Q: The target is the ABC transporter domain of human CFTR, the cystic fibrosis transmembrane conductance regulator, and the binder is a nanobody.

Target sequence: NGDDSLFFSNFSLLGTPVLKDINFKIERGQLLAVAGSTGAGKTSLLMVIMGELEPSEGKIKHSGRISFCSQFSWIMPGTIKENIIFGVSYDEYRYRSVIKACQLEEDISKFAEKDNIVLGEGGITLSGGQRARISLARAVYKDADLYLLDSPFGYLDVLTEKEIFESCVCKLMANKTRILVTSKMEHLKKADKILILHEGSSYFYGTFSELQNLQPDFSSKLMG

Starting nanobody: EVQLVESGGGLVQPGGSLRLSCAASGFDISKSFMSWVRQAPGKGLEWVATIWLNPWNKDYVDSVKGRFTISRDNAKKSLYLQMNSLRAEDTAVYYCAKIDLETEEGDFGYRGQGTLVTVSS

Modelled complex:
Amino acid sequence: NGDDSLFFSNFSLLGTPVLKDINFKIERGQLLAVAGSTGAGKTSLLMVIMGELEPSEGKIKHSGRISFCSQFSWIMPGTIKENIIFGVSYDEYRYRSVIKACQLEEDISKFAEKDNIVLGEGGITLSGGQRARISLARAVYKDADLYLLDSPFGYLDVLTEKEIFESCVCKLMANKTRILVTSKMEHLKKADKILILHEGSSYFYGTFSELQNLQPDFSSKLMG
Amino acid sequence: EVQLVESGGGLVQPGGSLRLSCAASGFDISKSFMSWVRQAPGKGLEWVATIWLNPWNKDYVDSVKGRFTISRDNAKKSLYLQMNSLRAEDTAVYYCAKIDLETEEGDFGYRGQGTLVTVSS
Repeated sequence: NGDDSLFFSNFSLLGTPVLKDINFKIERGQLLAVAGSTGAGKTSLLMVIMGELEPSEGKIKHSGRISFCSQFSWIMPGTIKENIIFGVSYDEYRYRSVIKACQLEEDISKFAEKDNIVLGEGGITLSGGQRARISLARAVYKDADLYLLDSPFGYLDVLTEKEIFESCVCKLMANKTRILVTSKMEHLKKADKILILHEGSSYFYGTFSELQNLQPDFSSKLMG
Repeated sequence: EVQLVESGGGLVQPGGSLRLSCAASGFDISKSFMSWVRQAPGKGLEWVATIWLNPWNKDYVDSVKGRFTISRDNAKKSLYLQMNSLRAEDTAVYYCAKIDLETEEGDFGYRGQGTLVTVSS
């Protein structure tokens, strides 16, 4: 628990308080779900964890490598394989597992160039869902001690999102320490811990069972 | 307004070194994912390196690992690419680029006009 533990206490951003009075701990291999309405501070929390926003108060304790999947997908010029591996050593088993878990196998099989299809400027145009799945695959393929997944299921229909959450976040990444920003009840039920943010502060921190018992109407806080 | 200006290119012999610079303005370089991409004559763009928000987190295309180093100087608002042990296949126009994480257009959206690196004997 030492190297993977996160302690996050009272902080605000310089000049404009974005987050305050937030305390949580995530153990190695746990899934923390972070929920809240738009503007509640979810992305800011991830930025603080990455070390990109310096708190004015409190401290953040973590060690190790971080992999980040932004809510806004992005593609670099290069092949689809290069975009997913993104500078990490190629391992065929790991690569095939990741593209399968992110439902990219069928997409790749339809390209004449397969894994060598060129993306970005001068390459093919991708749908928003394809971009989201490629961005998630990139983050998951990277070997890291903590994975930060910021609403990674953009542009996906409900069934596809459910399937990828199960196959990727729950199964492929089962032993990884993960923070998932999400508003979906199905994701909250599967998480080891839930942090619900409201206007930059902690509304709730605990398990799904505790949330059900203490905050029966919490669904309104998840609707963003 | 986002502006990126690359410099430092030139003619160099195989095995030589160059340091590329990218002057950035109109945004906070310390809070941006910054990349170098290149385009060899008659070829498409190829990603070379990215420095993430945490400057210890850097990624490179396999062909340049161990030879190229990406770095950022926030005080000078500059991105750098140190290129060592240059090879003929490194000949290209090199562009620095900012990944836009603030909008739904999160593509590789901004780049400069580039700087030419020619590696030949």

What is the site like?

A: It centres on hydrophobic loop residues of the target, W74, M76, P77 and F86, with F68 on a strand and M47 on a helix nearby. The target's charged E121, R131 and K142 form salt bridges with the binder's R111, D107 and D59, respectively. All structures and outcomes here are computed predictions, untested by experiment.

Q: Consider L101→V + T103→S in the binder's CDR3. Does this raise, lower or preserve binding?

A: It lowers predicted binding sharply. Both original residues only graze the target's F72, and L101 also brushes its S70. The variant cannot be placed reliably on the target, and such light contacts don't explain so large a loss.

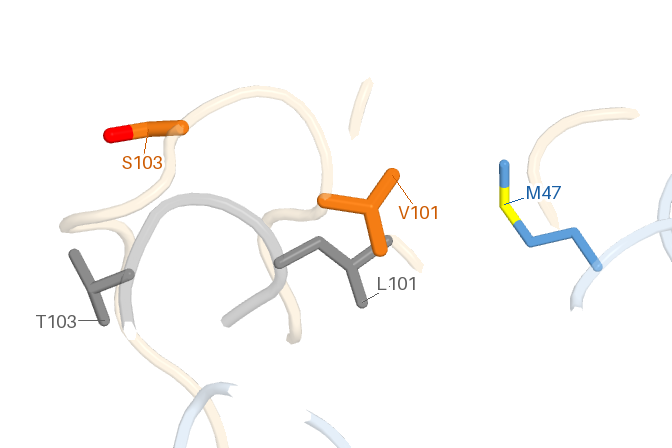
L101→V + T103→S is shown near target M47, with old side chains in gray, new ones in orange and target residues in blue. In every panel, a dashed line is a polar contact in that particular model; a bond that most other predictions lack is treated as absent in the text.

Q: Suppose W52→F + E102→M were present. Would the nanobody become a poorer binder?

A: No, a better one by prediction, and this becomes the working design. In CDR2, W52 rests against the target's W74 and F86, whereas F52 meets its E52. In CDR3, E102 skims target F72, whereas M102 lies against target M47, a plausible match of two nonpolar side chains. The pose shifts, and binder N54 and N57 gain hydrogen bonds to the target backbone at G51 and M50. Neither substitution can be credited alone.

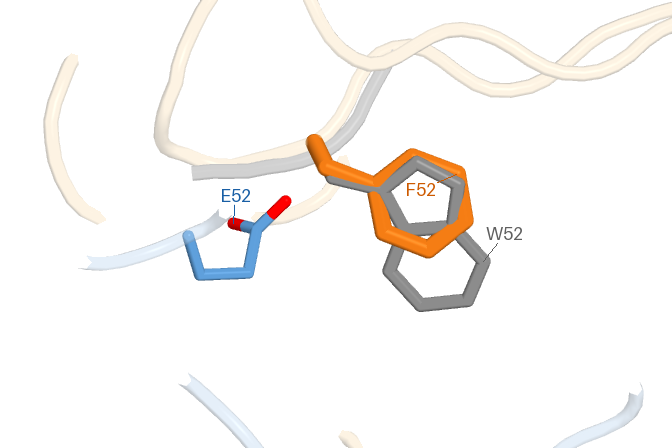
W52→F is shown with target E52, the old binder overlaid on the new pose.

Q: Is there any binding benefit from F33→H + L53→R + L101→N?

A: None. The set is a large predicted liability and leaves no trustworthy pose. In the working design, F33 of CDR1 grazes target E52, L53 of CDR2 makes a backbone hydrogen bond to it, and L101 touches target W74 and bonds to S70 through its backbone. Making three hydrophobic side chains polar may be costly beside so oily a site.

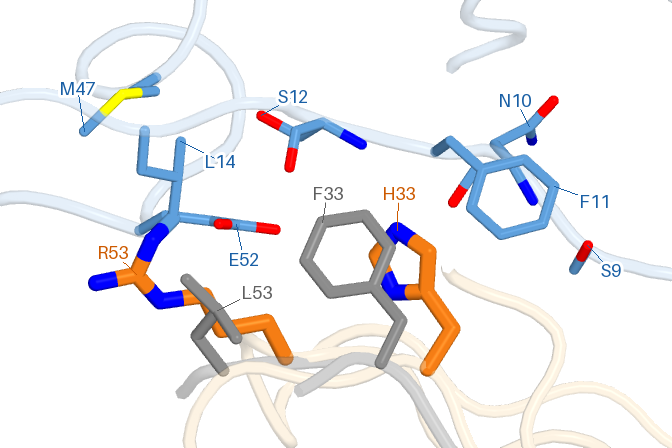
F33→H + L53→R is shown with target residues including L14, M47 and E52.

Q: What's the likely effect of M102→I + F108→L, both in CDR3?

A: A large loss in predicted binding, with no dependable pose. Beforehand, M102 contacts target M47, and F108 sits against target W74, M76 and F86. Leucine may cover that patch less well than a ring, and isoleucine has less reach than methionine, but the two effects can't be separated.

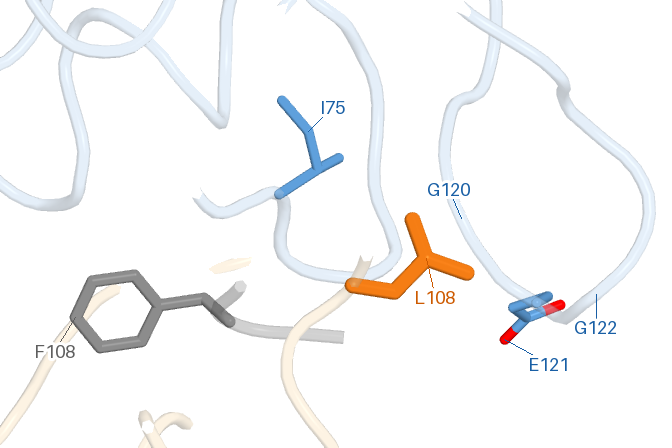
F108→L is shown in an overlay with target I75, G120, E121 and G122.

Q: If M102→F + D107→P were made, would you call the result a stronger or weaker binder?

A: Weaker, as modelled. F102 extends from target M47 to T43, M50 and F68 as well, while position 107, also in CDR3, trades a faint contact with target I75 for packing against W74. However, the pose shifts and binder N54 loses its hydrogen bonds to target G51 and E52. Proline removes a charge and constrains the loop, which might outweigh the added packing.

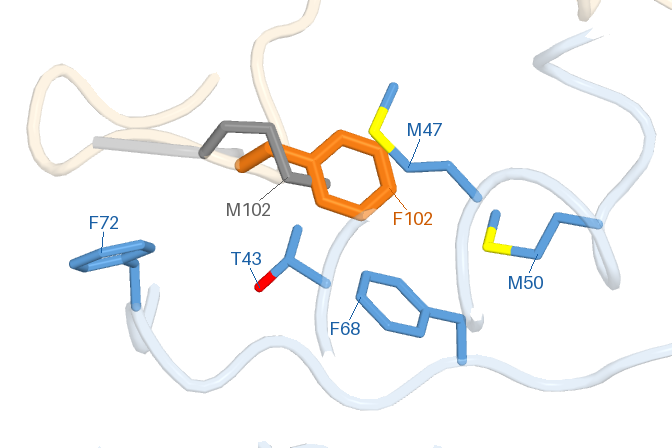
M102→F is shown among target T43, M47, M50, F68 and F72.

Q: Consider K31→N in CDR1. What does it do to binding?

A: It lowers predicted binding. K31 has no stable contact with the target in the working design, yet with asparagine the pose becomes uncertain. The contacts offer no explanation.

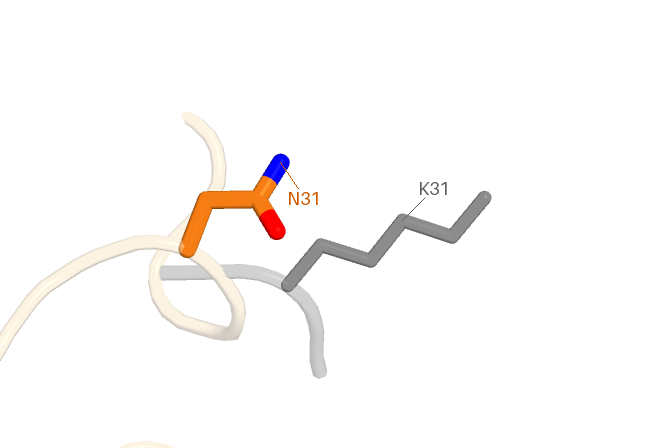
K31→N is shown with no target residue close enough to draw.

Q: Suppose CDR3 carried T103→V + F108→Y. Would the binder be poorer?

A: Yes, it is predicted to be poorer. Position 103 grazes target F72 either way. Y108 leaves the target's W74, M76 and F86 for I75, G120 and R131, and hydrogen-bonds to the backbone of L126. Binder L101 also loses its hold on target S70 and W74. The added hydroxyl may draw the ring away from the hydrophobic patch toward a polar partner, though the valine could contribute too.

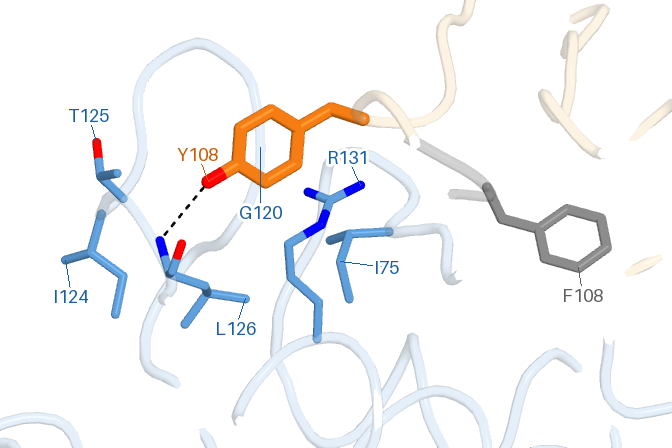
F108→Y is shown in an overlay with target residues including I75, G120, L126 and R131.

Q: Any benefit from W56→Y in CDR2?

A: No predicted benefit, and no harm. Neither ring holds a lasting contact with the target. Binder E105 picks up contacts with target S73 and R131, to no evident advantage, and W56 stays.

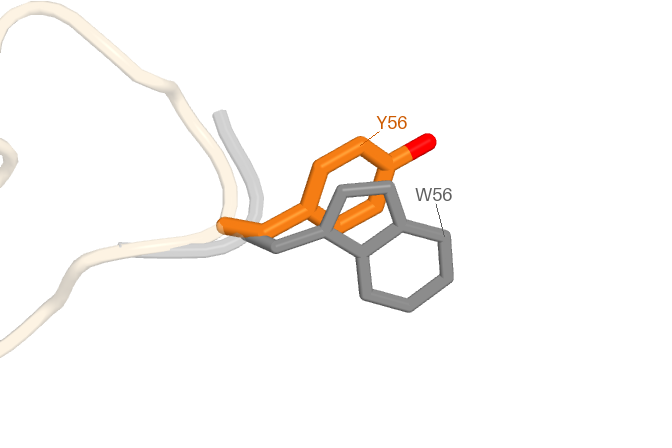
W56→Y is shown with no target residue in drawing range.

Q: What's the likely effect of D28→T + F52→Q + M102→F?

A: A slight gain in predicted binding, enough to make this the working design. Position 28 in CDR1 has no steady partner before or after. Q52 gives up the packing against target E52 and only brushes I66 and K142. F102 spreads over target T43, M47, M50 and F68, a largely nonpolar surface that should suit a ring, where methionine reaches only M47. As the pose shifts, binder S30 bonds to target E52 and binder F33 meets target W74, while binder L53 and N54 lose hydrogen bonds. F102 also appears in the weaker variant with D107→P, so the accompanying substitutions matter.

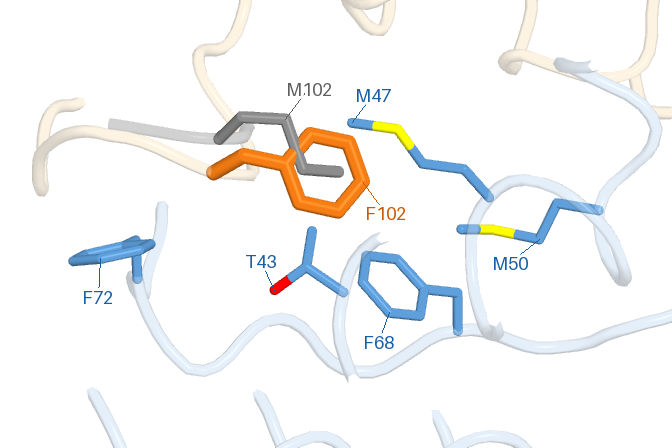
M102→F is shown with target T43, M47, M50, F68 and F72.

Q: If K31→I were made, would the binder be stronger or weaker?

A: Neither; the prediction is comparable to before. K31 now lies against target M47 and E52, while isoleucine contacts target L14 instead, as does binder T28. The bond from binder S30 to target E52 is lost. It looks like an even trade, and K31 is kept.

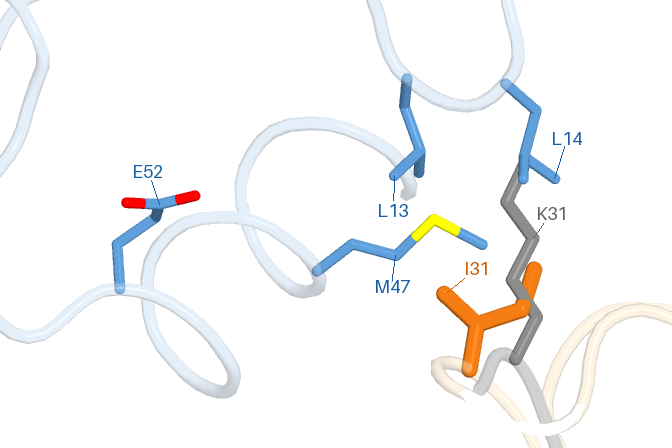
K31→I is shown with target L13, L14, M47 and E52.

Q: Consider S30→Y, next door in CDR1. Does binding rise, fall or hold?

A: It is expected to hold. Serine's hydrogen bond to target E52 disappears, and tyrosine finds no regular partner. Elsewhere, binder W47 gains a backbone hydrogen bond with target P77. The serine's bond seems dispensable, but the working design is unchanged.

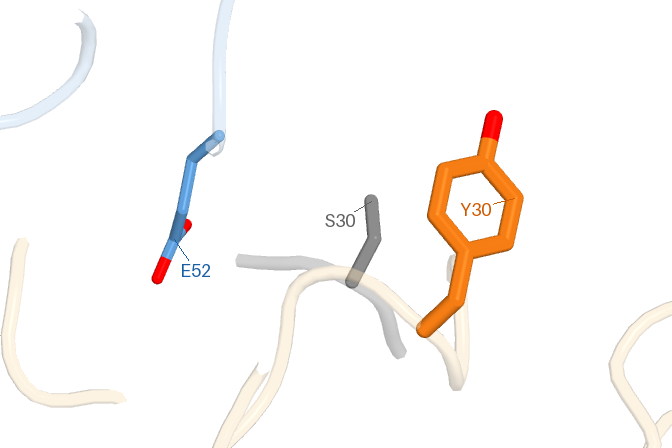
S30→Y is shown with target E52.

Q: Suppose N57→M were present in CDR2. Would binding suffer?

A: No, it is modelled as about as good as before. N57 skims target R65 and I66, while methionine settles against target M50, I66 and F68. The pose shifts, and contacts such as binder W47 with target G87 drop away, perhaps cancelling the new packing. N57 stays.

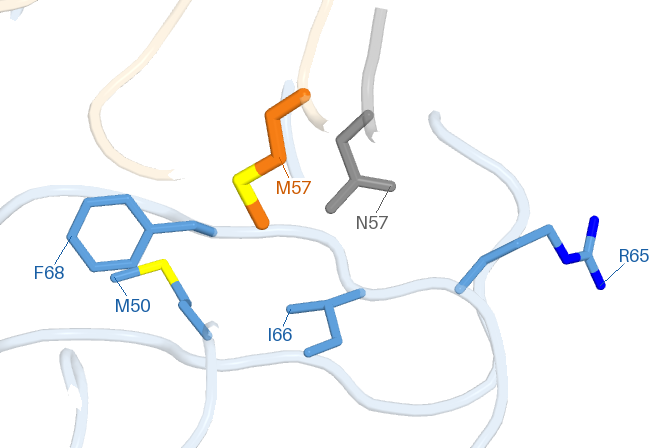
N57→M is shown with target M50, R65, I66 and F68.

Q: Does E104→P in CDR3 bring any binding benefit?

A: None. It's a predicted liability. Proline sits more closely against target F72 than glutamate does, but binder F33 loses target W74, binder L53 loses target M50, and binder S30 loses its bond to target E52. New hydrogen bonds from binder N57 apparently don't compensate. A stiffer CDR3 may disturb how the other loops sit.

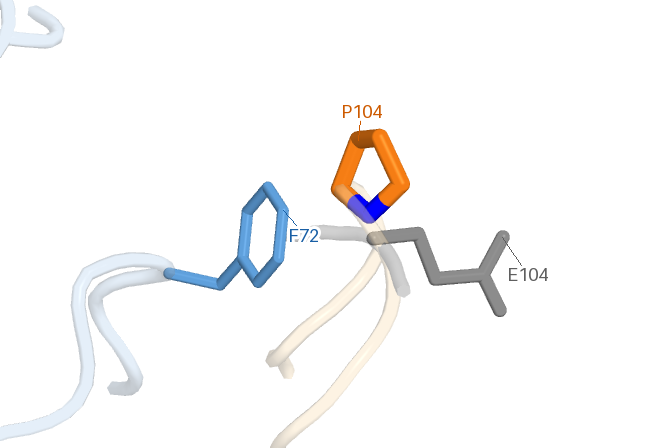
E104→P is shown with target F72.

Q: What's the likely effect of its neighbour, E105→G?

A: Likely a gain in binding, according to the prediction, and it joins the working design. Neither residue has a steady target contact, and the only change elsewhere is loss of the bond from binder S30 to target E52, so contacts don't explain the gain. Glycine might let CDR3 bend more comfortably, or removing the charge might help.

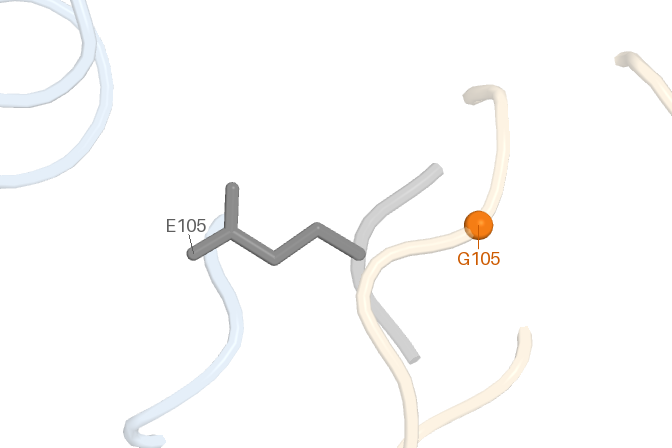
E105→G is shown in an overlay, with no target residue near enough to draw.

Q: If F102→V were made, would you call the binder stronger or weaker?

A: Much weaker, by prediction. In the working design the ring presses against target T43 and M47, while valine only grazes those two and F72. The salt bridge from binder D59 to target K142 also goes. This substitution comes alone, so it suggests that position 102 needs size and reach as well as nonpolar character.

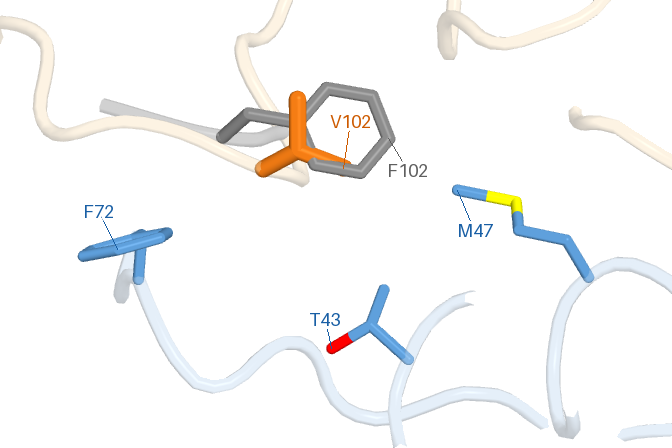
F102→V is shown with target T43, M47 and F72.

Q: Consider L101→V on its own. Does it raise, lower or preserve binding?

A: It raises predicted binding greatly and is carried forward. Valine keeps leucine's contact with target F68 and its backbone hydrogen bond to S70, and adds packing against S70. The neighbouring F102 regains target M50. The shorter, branched side chain may seat this stretch of CDR3 more snugly. The same substitution fares very badly alongside T103→S in the starting design, so either that partner or the different background probably accounts for the contrast.

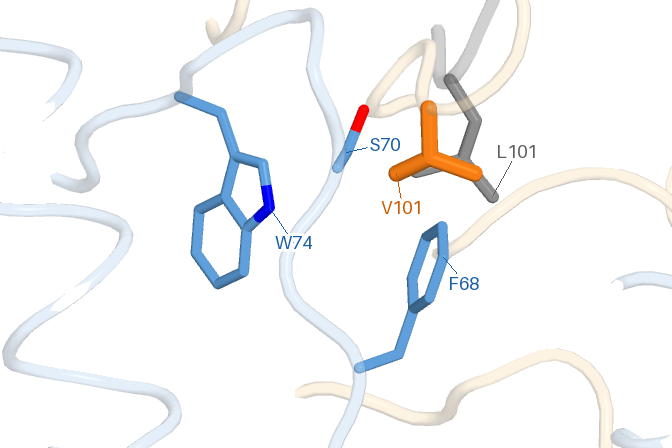
L101→V is shown with target F68, S70 and W74.

Q: Suppose Q52→D + D100→I + T103→L were present. Would this be a poorer binder?

A: Yes, a far poorer one in the prediction, with no reliable pose. Beforehand, Q52 only brushes target K142, and D100 and T103 in CDR3 only brush target F72. Those contacts don't account for the loss. These polar residues may support the shape of the loops, but no single one can be blamed.

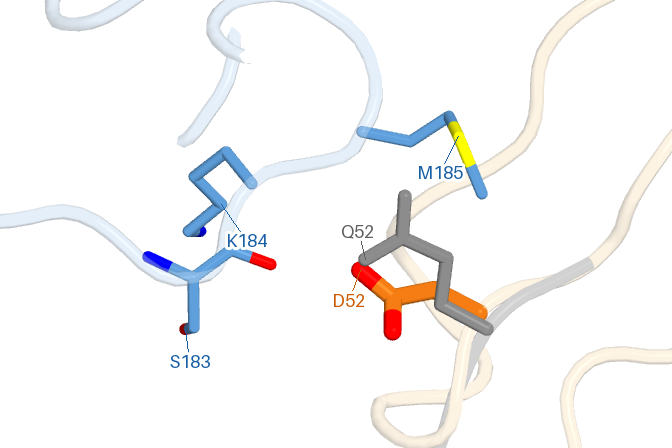
Q52→D is shown in an overlay with target S183, K184 and M185.

Q: Which design comes out best overall?

A: The one carrying D28→T + W52→Q + L101→V + E102→F + E105→G relative to the start. It is predicted to bind far better than the starting nanobody, and its interface is modelled with confidence.

Final sequence: EVQLVESGGGLVQPGGSLRLSCAASGFTISKSFMSWVRQAPGKGLEWVATIQLNPWNKDYVDSVKGRFTISRDNAKKSLYLQMNSLRAEDTAVYYCAKIDVFTEGGDFGYRGQGTLVTVSS

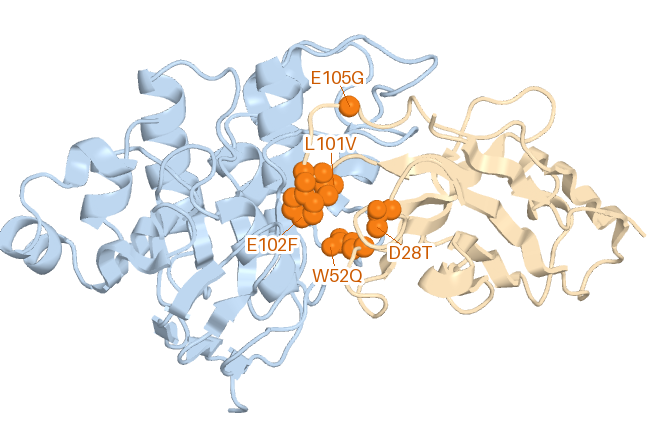
The final complex is shown with the target in pale blue, the binder in pale orange and the side chains that differ from the start as orange spheres.

Q: So what does this target want from a binder?

A: The predictions favor broad hydrophobic cover of the target's W74, M76, P77 and F86. The binder supplies it from framework V37, L45 and W47, together with F33, T50, I99 and F108 in the loops. In CDR3, they favor a compact valine at 101 against target F68 and S70, a large nonpolar side chain such as phenylalanine at 102 against target T43, M47, M50 and F68, and glycine over glutamate at 105. The best design also keeps binder D59, D107 and R111 paired with target K142, R131 and E121, although no variant tests those charges in isolation.

Binder positions 30, 56 and 57 tolerate the replacements tried, and 31 accepts isoleucine, though asparagine there is unfavorable in an earlier design. The predictions argue against shrinking 102 to valine or putting proline at 104. With less certainty, because the substitutions come in groups, they also argue against proline at 107, replacing F108 or T103, and making 33, 53 and 101 polar together.